Q: The target is a Peptidase C-terminal archaeal/bacterial domain-containing protein from a Verrucomicrobiota bacterium: MREDYWGGDLGSGEKKAVRQQLFKGNEYWFWLGTEVDKAKVSVHVYDSDGKLAEEPDSWEKGHFAAAHVIPKATGSYFIIVSVEQSPEERTHWALVYGFR

The starting nanobody, numbered sequentially, is: QVQLVESGGGLVQAGDSLRLACAASGITFDILIMGWFRQAPGKEREYIARIFDPANLTYYADSVKGRYTISRDNAKNTAYLQMNSLKPEDTANYYCAARSIRHSSSNPTEFDYWGQGTQVTVSS

Co-folded model of the target and the binder:
């Protein structure tokens, strides 16, 4: 099954929202990464009310991060991609997701 | 830490407009959502508006919908509340609040940082 993905660049301290329709009954993972080894990134998922929608086993570790989402309702969710700090002026990032 | 400072309150007459500002300082990267609450004398604090800026989402309580507009200037780390068609019942102490990107509570009205408040008084 083909997975969808996004990419872009962000400066240190910048955030971007990726909107995704998620369905109750599915289990989702979002993985964020960058080739910049010394960058620190994070990914967090919110529902349309601004409530944190990710599970506690979501994690971040340096230039990689992941969010686990088991939606309580079908609707729009917002995946917040962040570059907290980086040695690069602009840090290229990639976000992929899978579900089952 | 994050500090929030409100400004723009005052005494106005019914039907007037007023614009409140909330300037954020400190570790502003931590701020994801900014909002406004108000508390009239003898009343519970009321959650009236918020802006979830990266997602371009706003919320307004029914009591202010159509009359108030929340906005945010990221370059200045400042949120604004434009209040139009003010009524005497809008008289309250108005508080700015901000919610951390790492906030874990499921309660959408819980905020991590609070301003000191600015008084708005609307005379008839």
């Amino acid at each position: 099954m083909r997975e969808d993905y996004w990419g872009g660049d962000l400066g240190s301290g910048e955030k971007k929202a990726v909107r995704q329709q998620l369905f109750k009954g599915n289990e989702y993972w979002f993985w964020l990464g960058t080739e910049v080894d010394k960058a620190k990134v994070s990914v967090h998922v919110y529902d349309s009310d601004g409530k944190l929608a990710e599970e506690p086993d979501s994690w971040e570790k340096g230039h990689f991060a992941a969010a686990h989402v088991i939606p309580k309702a079908t609707g729009s969710y917002f995946i917040i991609v962040s570059v907290e700090q980086s040695p690069e002026e602009r840090t290229h990032w990639a976000l992929v997701y899978g579900f089952r | 830490q994050v500090q929030l400072v409100e400004s723009g309150g005052g005494l106005v007459q019914a039907g007037d407009s007023l614009r409140l500002a909330c300037a954020a300082s400190g570790i502003t990267f931590d701020i994801l959502i900014m909002g406004w609450f108000r508390q009239a004398p003898g009343k519970e604090r009321e959650y009236i508006a918020r802006i979830f800026d990266p997602a371009n989402l706003t919320y307004y309580a029914d009591s202010v919908k159509g009359r108030y507009t929340i906005s945010r200037d990221n370059a200045k780390n400042t949120a604004y509340l434009q209040m139009n068609s003010l009524k005497p019942e809008d008289t309250a102490n108005y508080y700015c609040a901000a919610r951390s990107i790492r906030h874990s509570s499921s309660n959408p009205t819980e905020f991590d940082y609070w301003g000191q408040g600015t008084q708005v008084t609307v005379s008839s």

A: Every structure and binding outcome here is a computed prediction, and nothing is measured.

Q: In the binder's CDR2, Arg50 hydrogen-bonds to the backbone of target Asp49. Is the Arg50Lys variant predicted to bind more strongly?

A: No, it appears to bind far more weakly, and the model cannot place it reliably. Lysine keeps the charge but may lack the reach and geometry for that bond. The starting design remains the current lead.

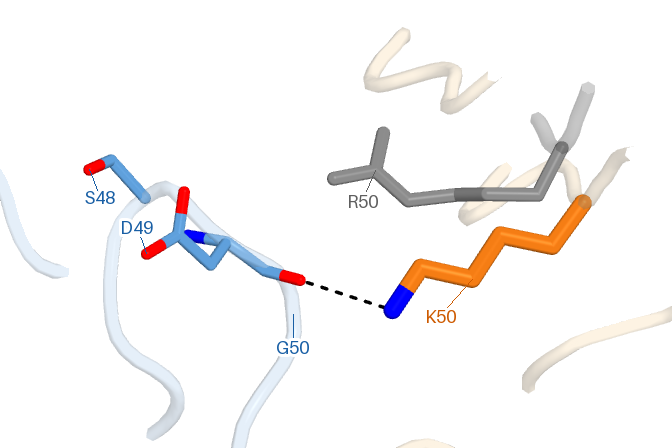
Arg50Lys beside target Asp49, with the old side chain gray, the new one orange and target residues blue. In every panel, a dashed line is a polar contact in that particular model; the text goes by what most predictions agree on, which may be fewer bonds.

Q: Phe29, in CDR1, rests against target Gly13, Lys15 and Glu84, with a backbone hydrogen bond to Lys15. Does Phe29Tyr lose affinity?

A: No, it gains predicted affinity and becomes the current lead. Tyrosine keeps the backbone bond and lies against Glu84 and Gln85, while binder Ile31 adds a backbone bond to Lys15 and Leu32 now touches it. A hydroxyl-tipped ring probably suits this polar patch.

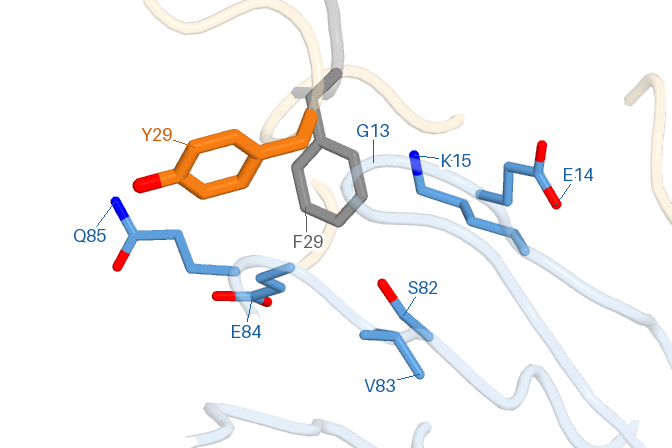
Phe29Tyr with target Lys15, Glu84 and Gln85.

Q: Binder Tyr29 and Ile31 both make backbone bonds to target Lys15. Would Tyr29His with Ile31Gln be an upgrade?

A: No, a large predicted downgrade, with no dependable binding position. The smaller ring or the more polar neighbor could unsettle CDR1, but their effects cannot be separated.

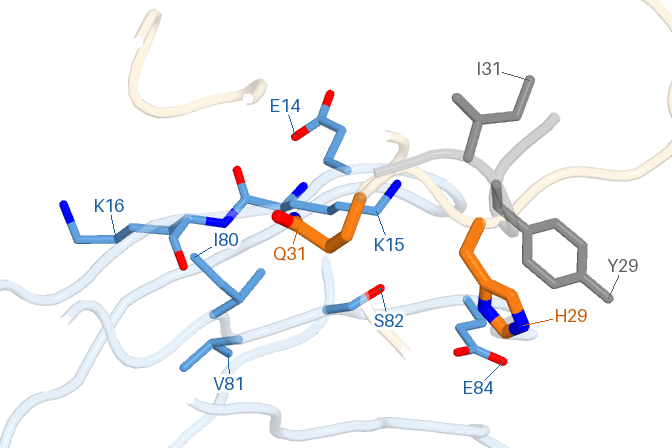
Tyr29His and Ile31Gln overlaid on the earlier pose, near target Lys15 and Glu84.

Q: In CDR3, Ser104 grazes target Leu52, and Phe111 has no consistent contact. Does Ser104Arg with Phe111Tyr make a better binder than the current lead?

A: Yes, it is the better binder in the model, and both substitutions carry forward. Arg104 forms a salt bridge with target Glu54, while Tyr111 makes no lasting contact. The charge pairing may help, though neither substitution is tested alone.

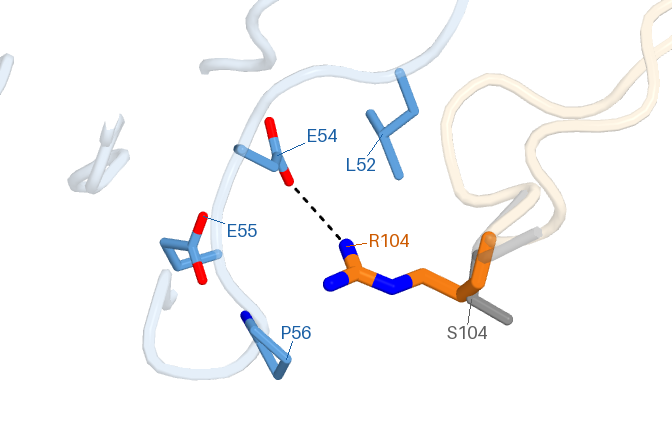
Ser104Arg near target Leu52 and Glu54.

Q: Binder Leu32 touches target Lys15 and Tyr46, Ala55 touches Phe78, and Asn56 has no regular partner. Do Leu32Ile, Ala55Val and Asn56Asp together improve binding?

A: Yes, a predicted improvement, giving a new current lead. Ile32 adds target Ile80, Val55 adds Ala17, and Asp56 remains unpartnered. Binder Asp53 gains a salt bridge to Lys15, Tyr29 meets Gly13 and Pro54 meets Lys16, though Phe52 loses Ile80. The branched side chains may fit this hydrophobic patch more closely, but the credit belongs to the set.

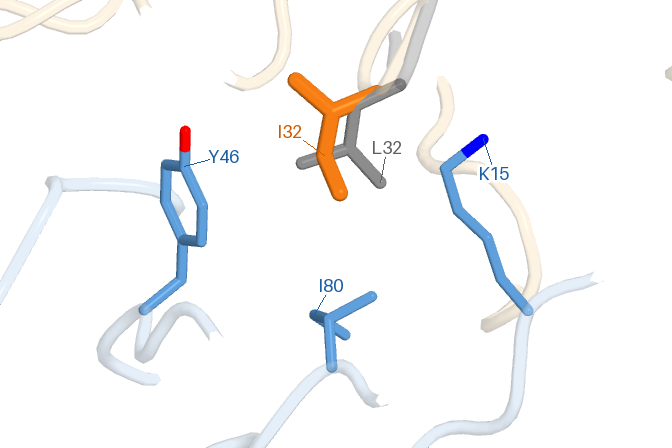
Leu32Ile among target Lys15, Tyr46 and Ile80.

Q: Binder Pro54 covers target Lys15, Lys16, Ala17 and Ile80, while Val55 meets Ala17 and Phe78. Is Pro54Tyr with Val55Phe predicted to bind more strongly?

A: No, it appears to bind much more weakly. Phe55 adds Ile80, but Tyr54 touches only Glu14 and Lys15, and binder Pro108 loses target Lys51. Two large rings may be too bulky here.

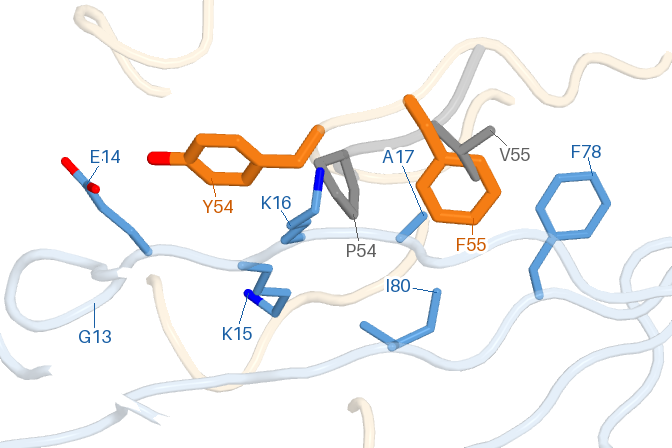
Pro54Tyr and Val55Phe near target Lys15, Ala17, Phe78 and Ile80.

Q: Binder Arg50 bonds to target Asp49, Asp53 pairs with Lys15, and Leu57 lies against Ser48 and Phe78. Does combining Arg50Lys, Asp53Pro and Leu57Ile lose affinity?

A: Yes, much predicted affinity is lost, and the complex has no trustworthy arrangement. Arg50Lys already does this alone in the starting design, and proline cannot form Asp53's salt bridge. The effect of Leu57Ile is unknown.

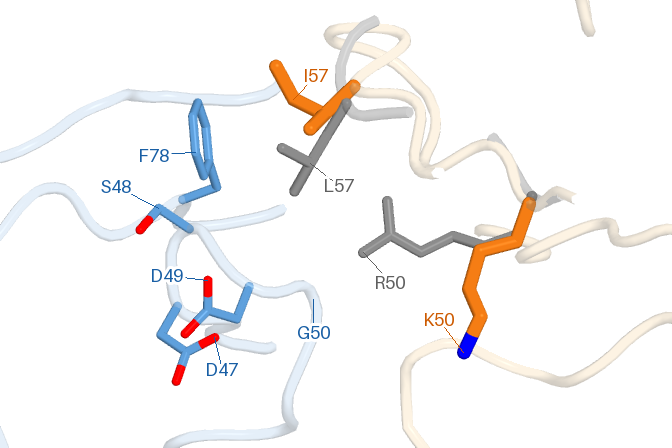
Leu57Ile and Arg50Lys overlaid on the earlier pose, near target Ser48, Asp49 and Phe78.

Q: CDR1's Ile33 only brushes target Tyr46. Would swapping in Ile33Arg be an upgrade?

A: No, a predicted downgrade. Arg33 bonds to the target backbone at Gly50, and Arg104 does so at Glu55, but binder Ile32 loses Lys15 and Pro108 loses Lys51. The new hydrogen bonds apparently do not repay the lost packing.

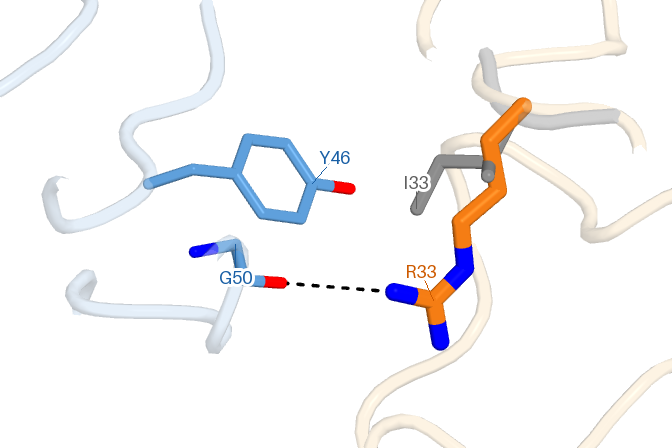
Ile33Arg near target Tyr46 and Gly50.

Q: Binder Arg50 holds the backbone of target Asp49, and Ser105 skims Leu52. Does Arg50Trp with Ser105Val make a better binder?

A: No, a much poorer one by prediction. Trp50 leans on Asp49 without the hydrogen bond, and Val105 has no stable contact. Binder Phe52 and Ile101 gain contacts, but Tyr29, Ile32 and Val55 lose some. The missing bond is a plausible cause, though not isolated.

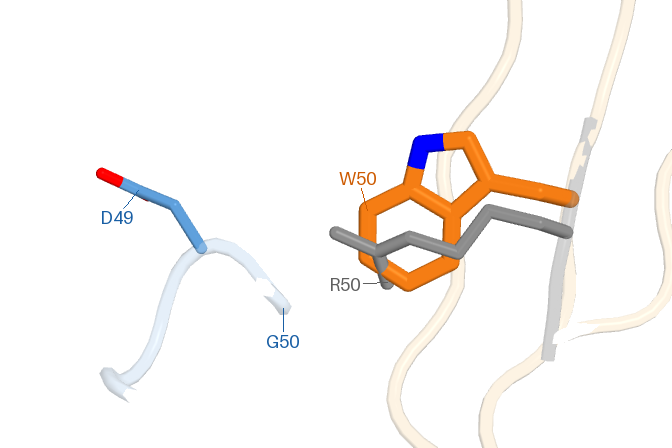
Arg50Trp beside target Asp49 and Gly50.

Q: Binder Tyr29 now touches target Gly13, Glu84 and Gln85 and hydrogen-bonds to Lys15 and Gln85. Pro54 covers Lys15 through Ala17, plus Ile80. Does Tyr29Arg with Pro54Lys improve binding?

A: No, the model shows a large regression. Arg29 keeps only Gly13 and the backbone bond, and Lys54 keeps only Lys15. Flexible, positive side chains probably fit poorly beside the target's lysines.

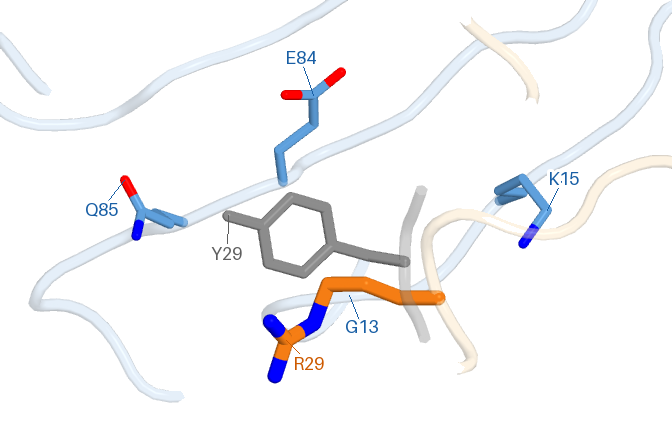
Tyr29Arg with target Gly13, Lys15, Glu84 and Gln85.

Q: CDR2's Phe52 sits against target Tyr46 and Gly50. Is Phe52Leu predicted to bind more strongly?

A: No, it appears comparable, so the current lead keeps phenylalanine. Leucine gives up Gly50 but retains Tyr46, suggesting that hydrophobic contact is enough without a ring.

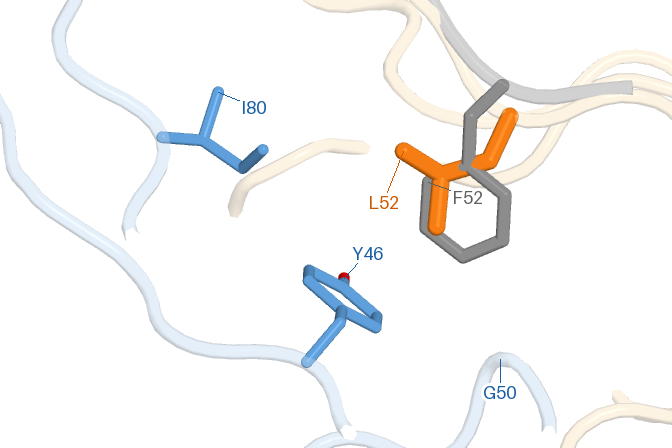
Phe52Leu near target Tyr46 and Gly50.

Q: Binder Ile32 touches target Lys15, Tyr46 and Ile80, Phe52 touches Tyr46 and Gly50, and Asp53 pairs with Lys15. Does combining Ile32Leu, Phe52Val and Asp53Glu lose affinity?

A: Yes, predicted affinity falls sharply. Glu53 keeps the salt bridge, but Leu32 loses Lys15, Val52 merely grazes Gly50, and Tyr29 loses its packing against Gln85. Conservative substitutions may add up to a loose fit.

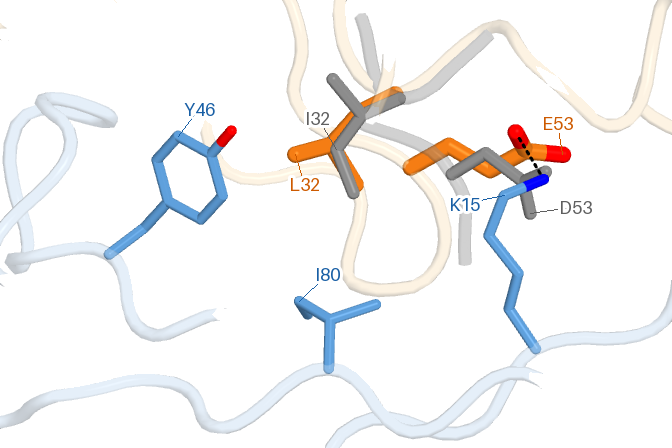
Ile32Leu and Asp53Glu near target Lys15, Tyr46 and Ile80.

Q: Binder Thr28 brushes target Lys15, Ile101 rests on His44, and Pro108 on Lys51. Would Thr28Glu, Ile101Arg and Pro108Asn together be an upgrade?

A: No, a steep predicted downgrade. Arg101 keeps His44 and forms salt bridges with Glu60 and Glu84, but approaches the like-charged Lys40. Glu28 and Asn108 make only glancing contacts, and Tyr29 loses its Lys15 bond and Gln85 packing. Binder Arg102 already pairs with those glutamates in the current lead, so another arginine may add little.

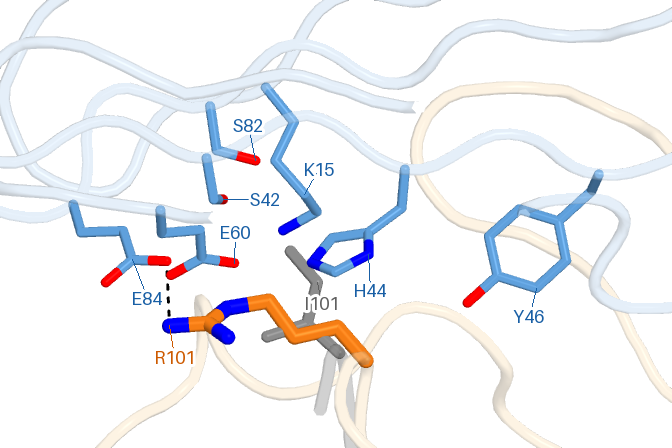
Ile101Arg near target His44, Glu60 and Glu84.

Q: Binder Tyr29 spans target Gly13, Lys15, Glu84 and Gln85, Arg99 skims Tyr46 and Leu52, and Pro108 meets Lys51. Do Tyr29Asp, Arg99Lys and Pro108Ala make a better binder?

A: No, a far poorer one in the model, which finds no convincing placement. Aspartate removes the ring and could repel Glu84, though the other substitutions may contribute.

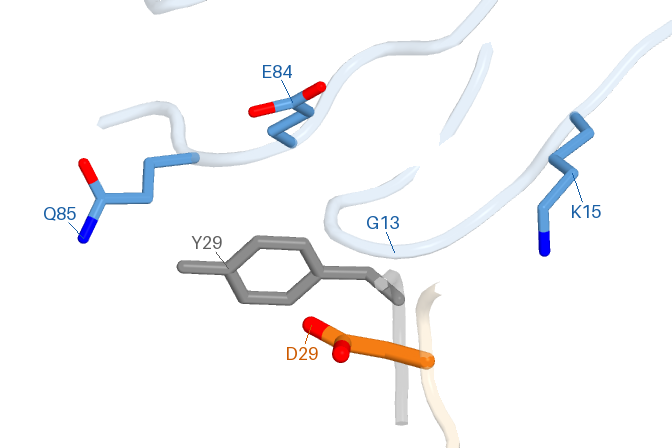
Tyr29Asp near target Lys15, Glu84 and Gln85.

Q: Binder Phe52 contacts target Tyr46 and Gly50. Does Phe52Ile improve binding?

A: No, it is a predicted regression. Isoleucine keeps Gly50 but loses Tyr46, the reverse of leucine. Since valine also misses Tyr46, branching near the backbone may keep the side chain from the more useful contact.

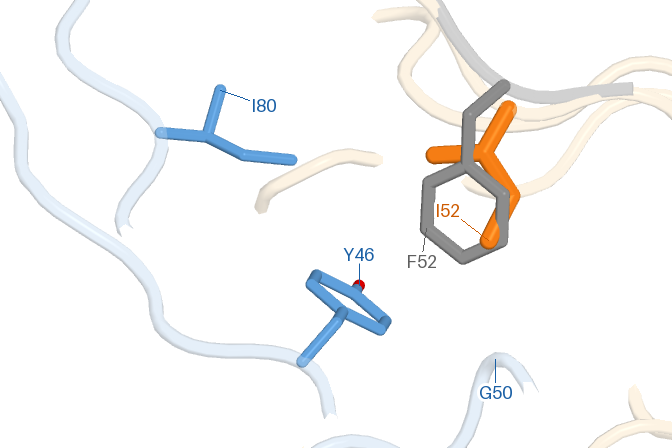
Phe52Ile near target Tyr46 and Gly50.

Q: Binder Val55 nestles against target Ala17 and Phe78. Is Val55Ser predicted to bind more strongly?

A: No, it appears to bind far more weakly. Serine loses Phe78 and hardly reaches Ala17. Tyr29 also loses its packing against Gln85, while binder Ile101 gains a backbone bond to Tyr46 and Arg104 settles against target Leu52. A small polar group probably leaves the hydrophobic patch poorly covered.

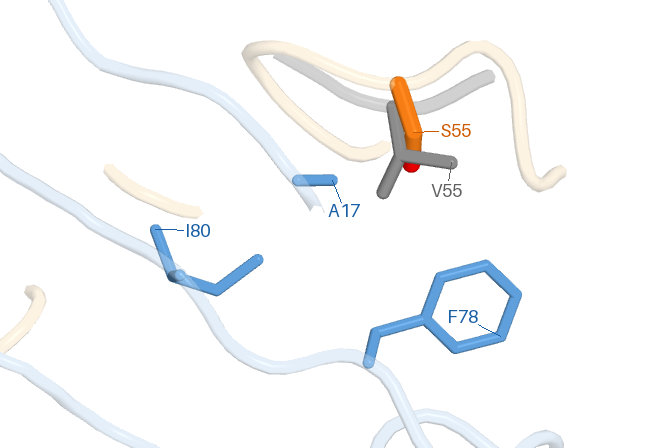
Val55Ser near target Ala17 and Phe78.

Q: CDR3's Ser105 has only slight contact with target Leu52. Does Ser105Tyr lose affinity?

A: Yes, much predicted affinity is lost. Tyrosine has the same slight contact, so the contacts do not explain the drop.

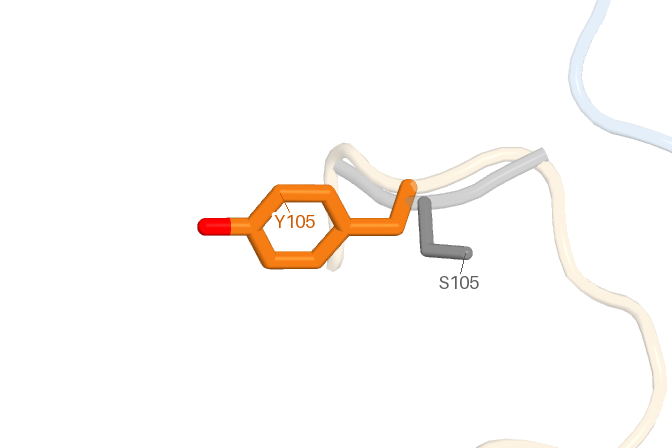
Ser105Tyr, with no target residue close enough to be drawn.

Q: In the current lead, binder Arg104 only grazes target Leu52. Would Arg104Thr be an upgrade?

A: No, a large predicted downgrade, although threonine grazes Leu52 too. Arginine's earlier bridge to Glu54 hints at a role for charge, but that bridge is not a steady feature of the current lead, so the cause is uncertain.

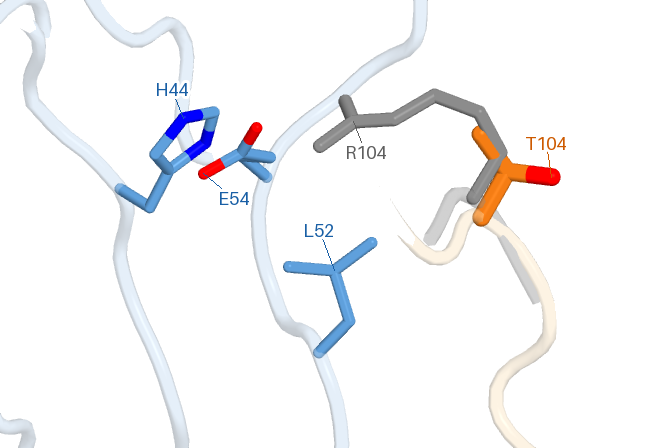
Arg104Thr near target Leu52 and Glu54.

Q: Which design is best overall?

A: The one carrying Phe29Tyr, Leu32Ile, Ala55Val, Asn56Asp, Ser104Arg and Phe111Tyr. It is predicted to bind far better than the start, with a confidently modelled interface: QVQLVESGGGLVQAGDSLRLACAASGITYDIIIMGWFRQAPGKEREYIARIFDPVDLTYYADSVKGRYTISRDNAKNTAYLQMNSLKPEDTANYYCAARSIRHRSSNPTEYDYWGQGTQVTVSS

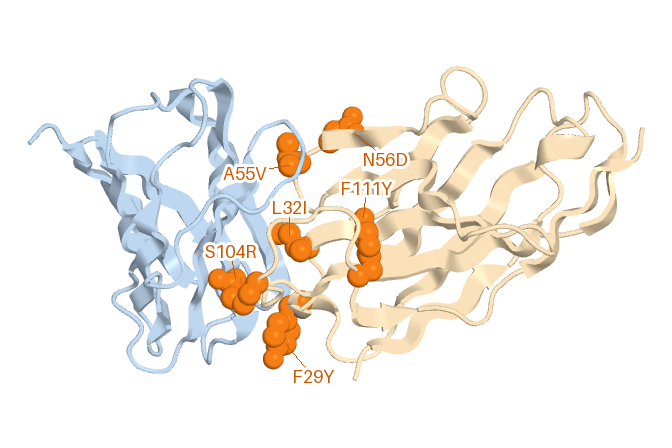
The final complex, with the target pale blue, the binder pale orange and substituted side chains as orange spheres.

Q: What does this target want from a binder?

A: The predictions favor surrounding target Lys15 with backbone bonds from binder Tyr29 and Ile31 and a salt bridge from Asp53, with Tyr29's ring extending to Glu84 and Gln85. They favor close hydrophobic cover of target Ala17, Tyr46, Phe78 and Ile80, supplied by binder Ile32, Pro54, Val55, Leu57 and phenylalanine or leucine at 52.

The best design also keeps Arg50 bonded to the backbone of target Asp49, Arg102 paired with Glu60 and Glu84, Ile101 against His44 and Pro108 against Lys51. Arginine at 104 and serine at 105 are preferred, for less clear reasons.

The predictions argue against lysine at binder position 50, arginine at 33, isoleucine at 52, serine at 55 and paired large rings at 54 and 55. Here, new polar contacts do not appear worth losing existing packing.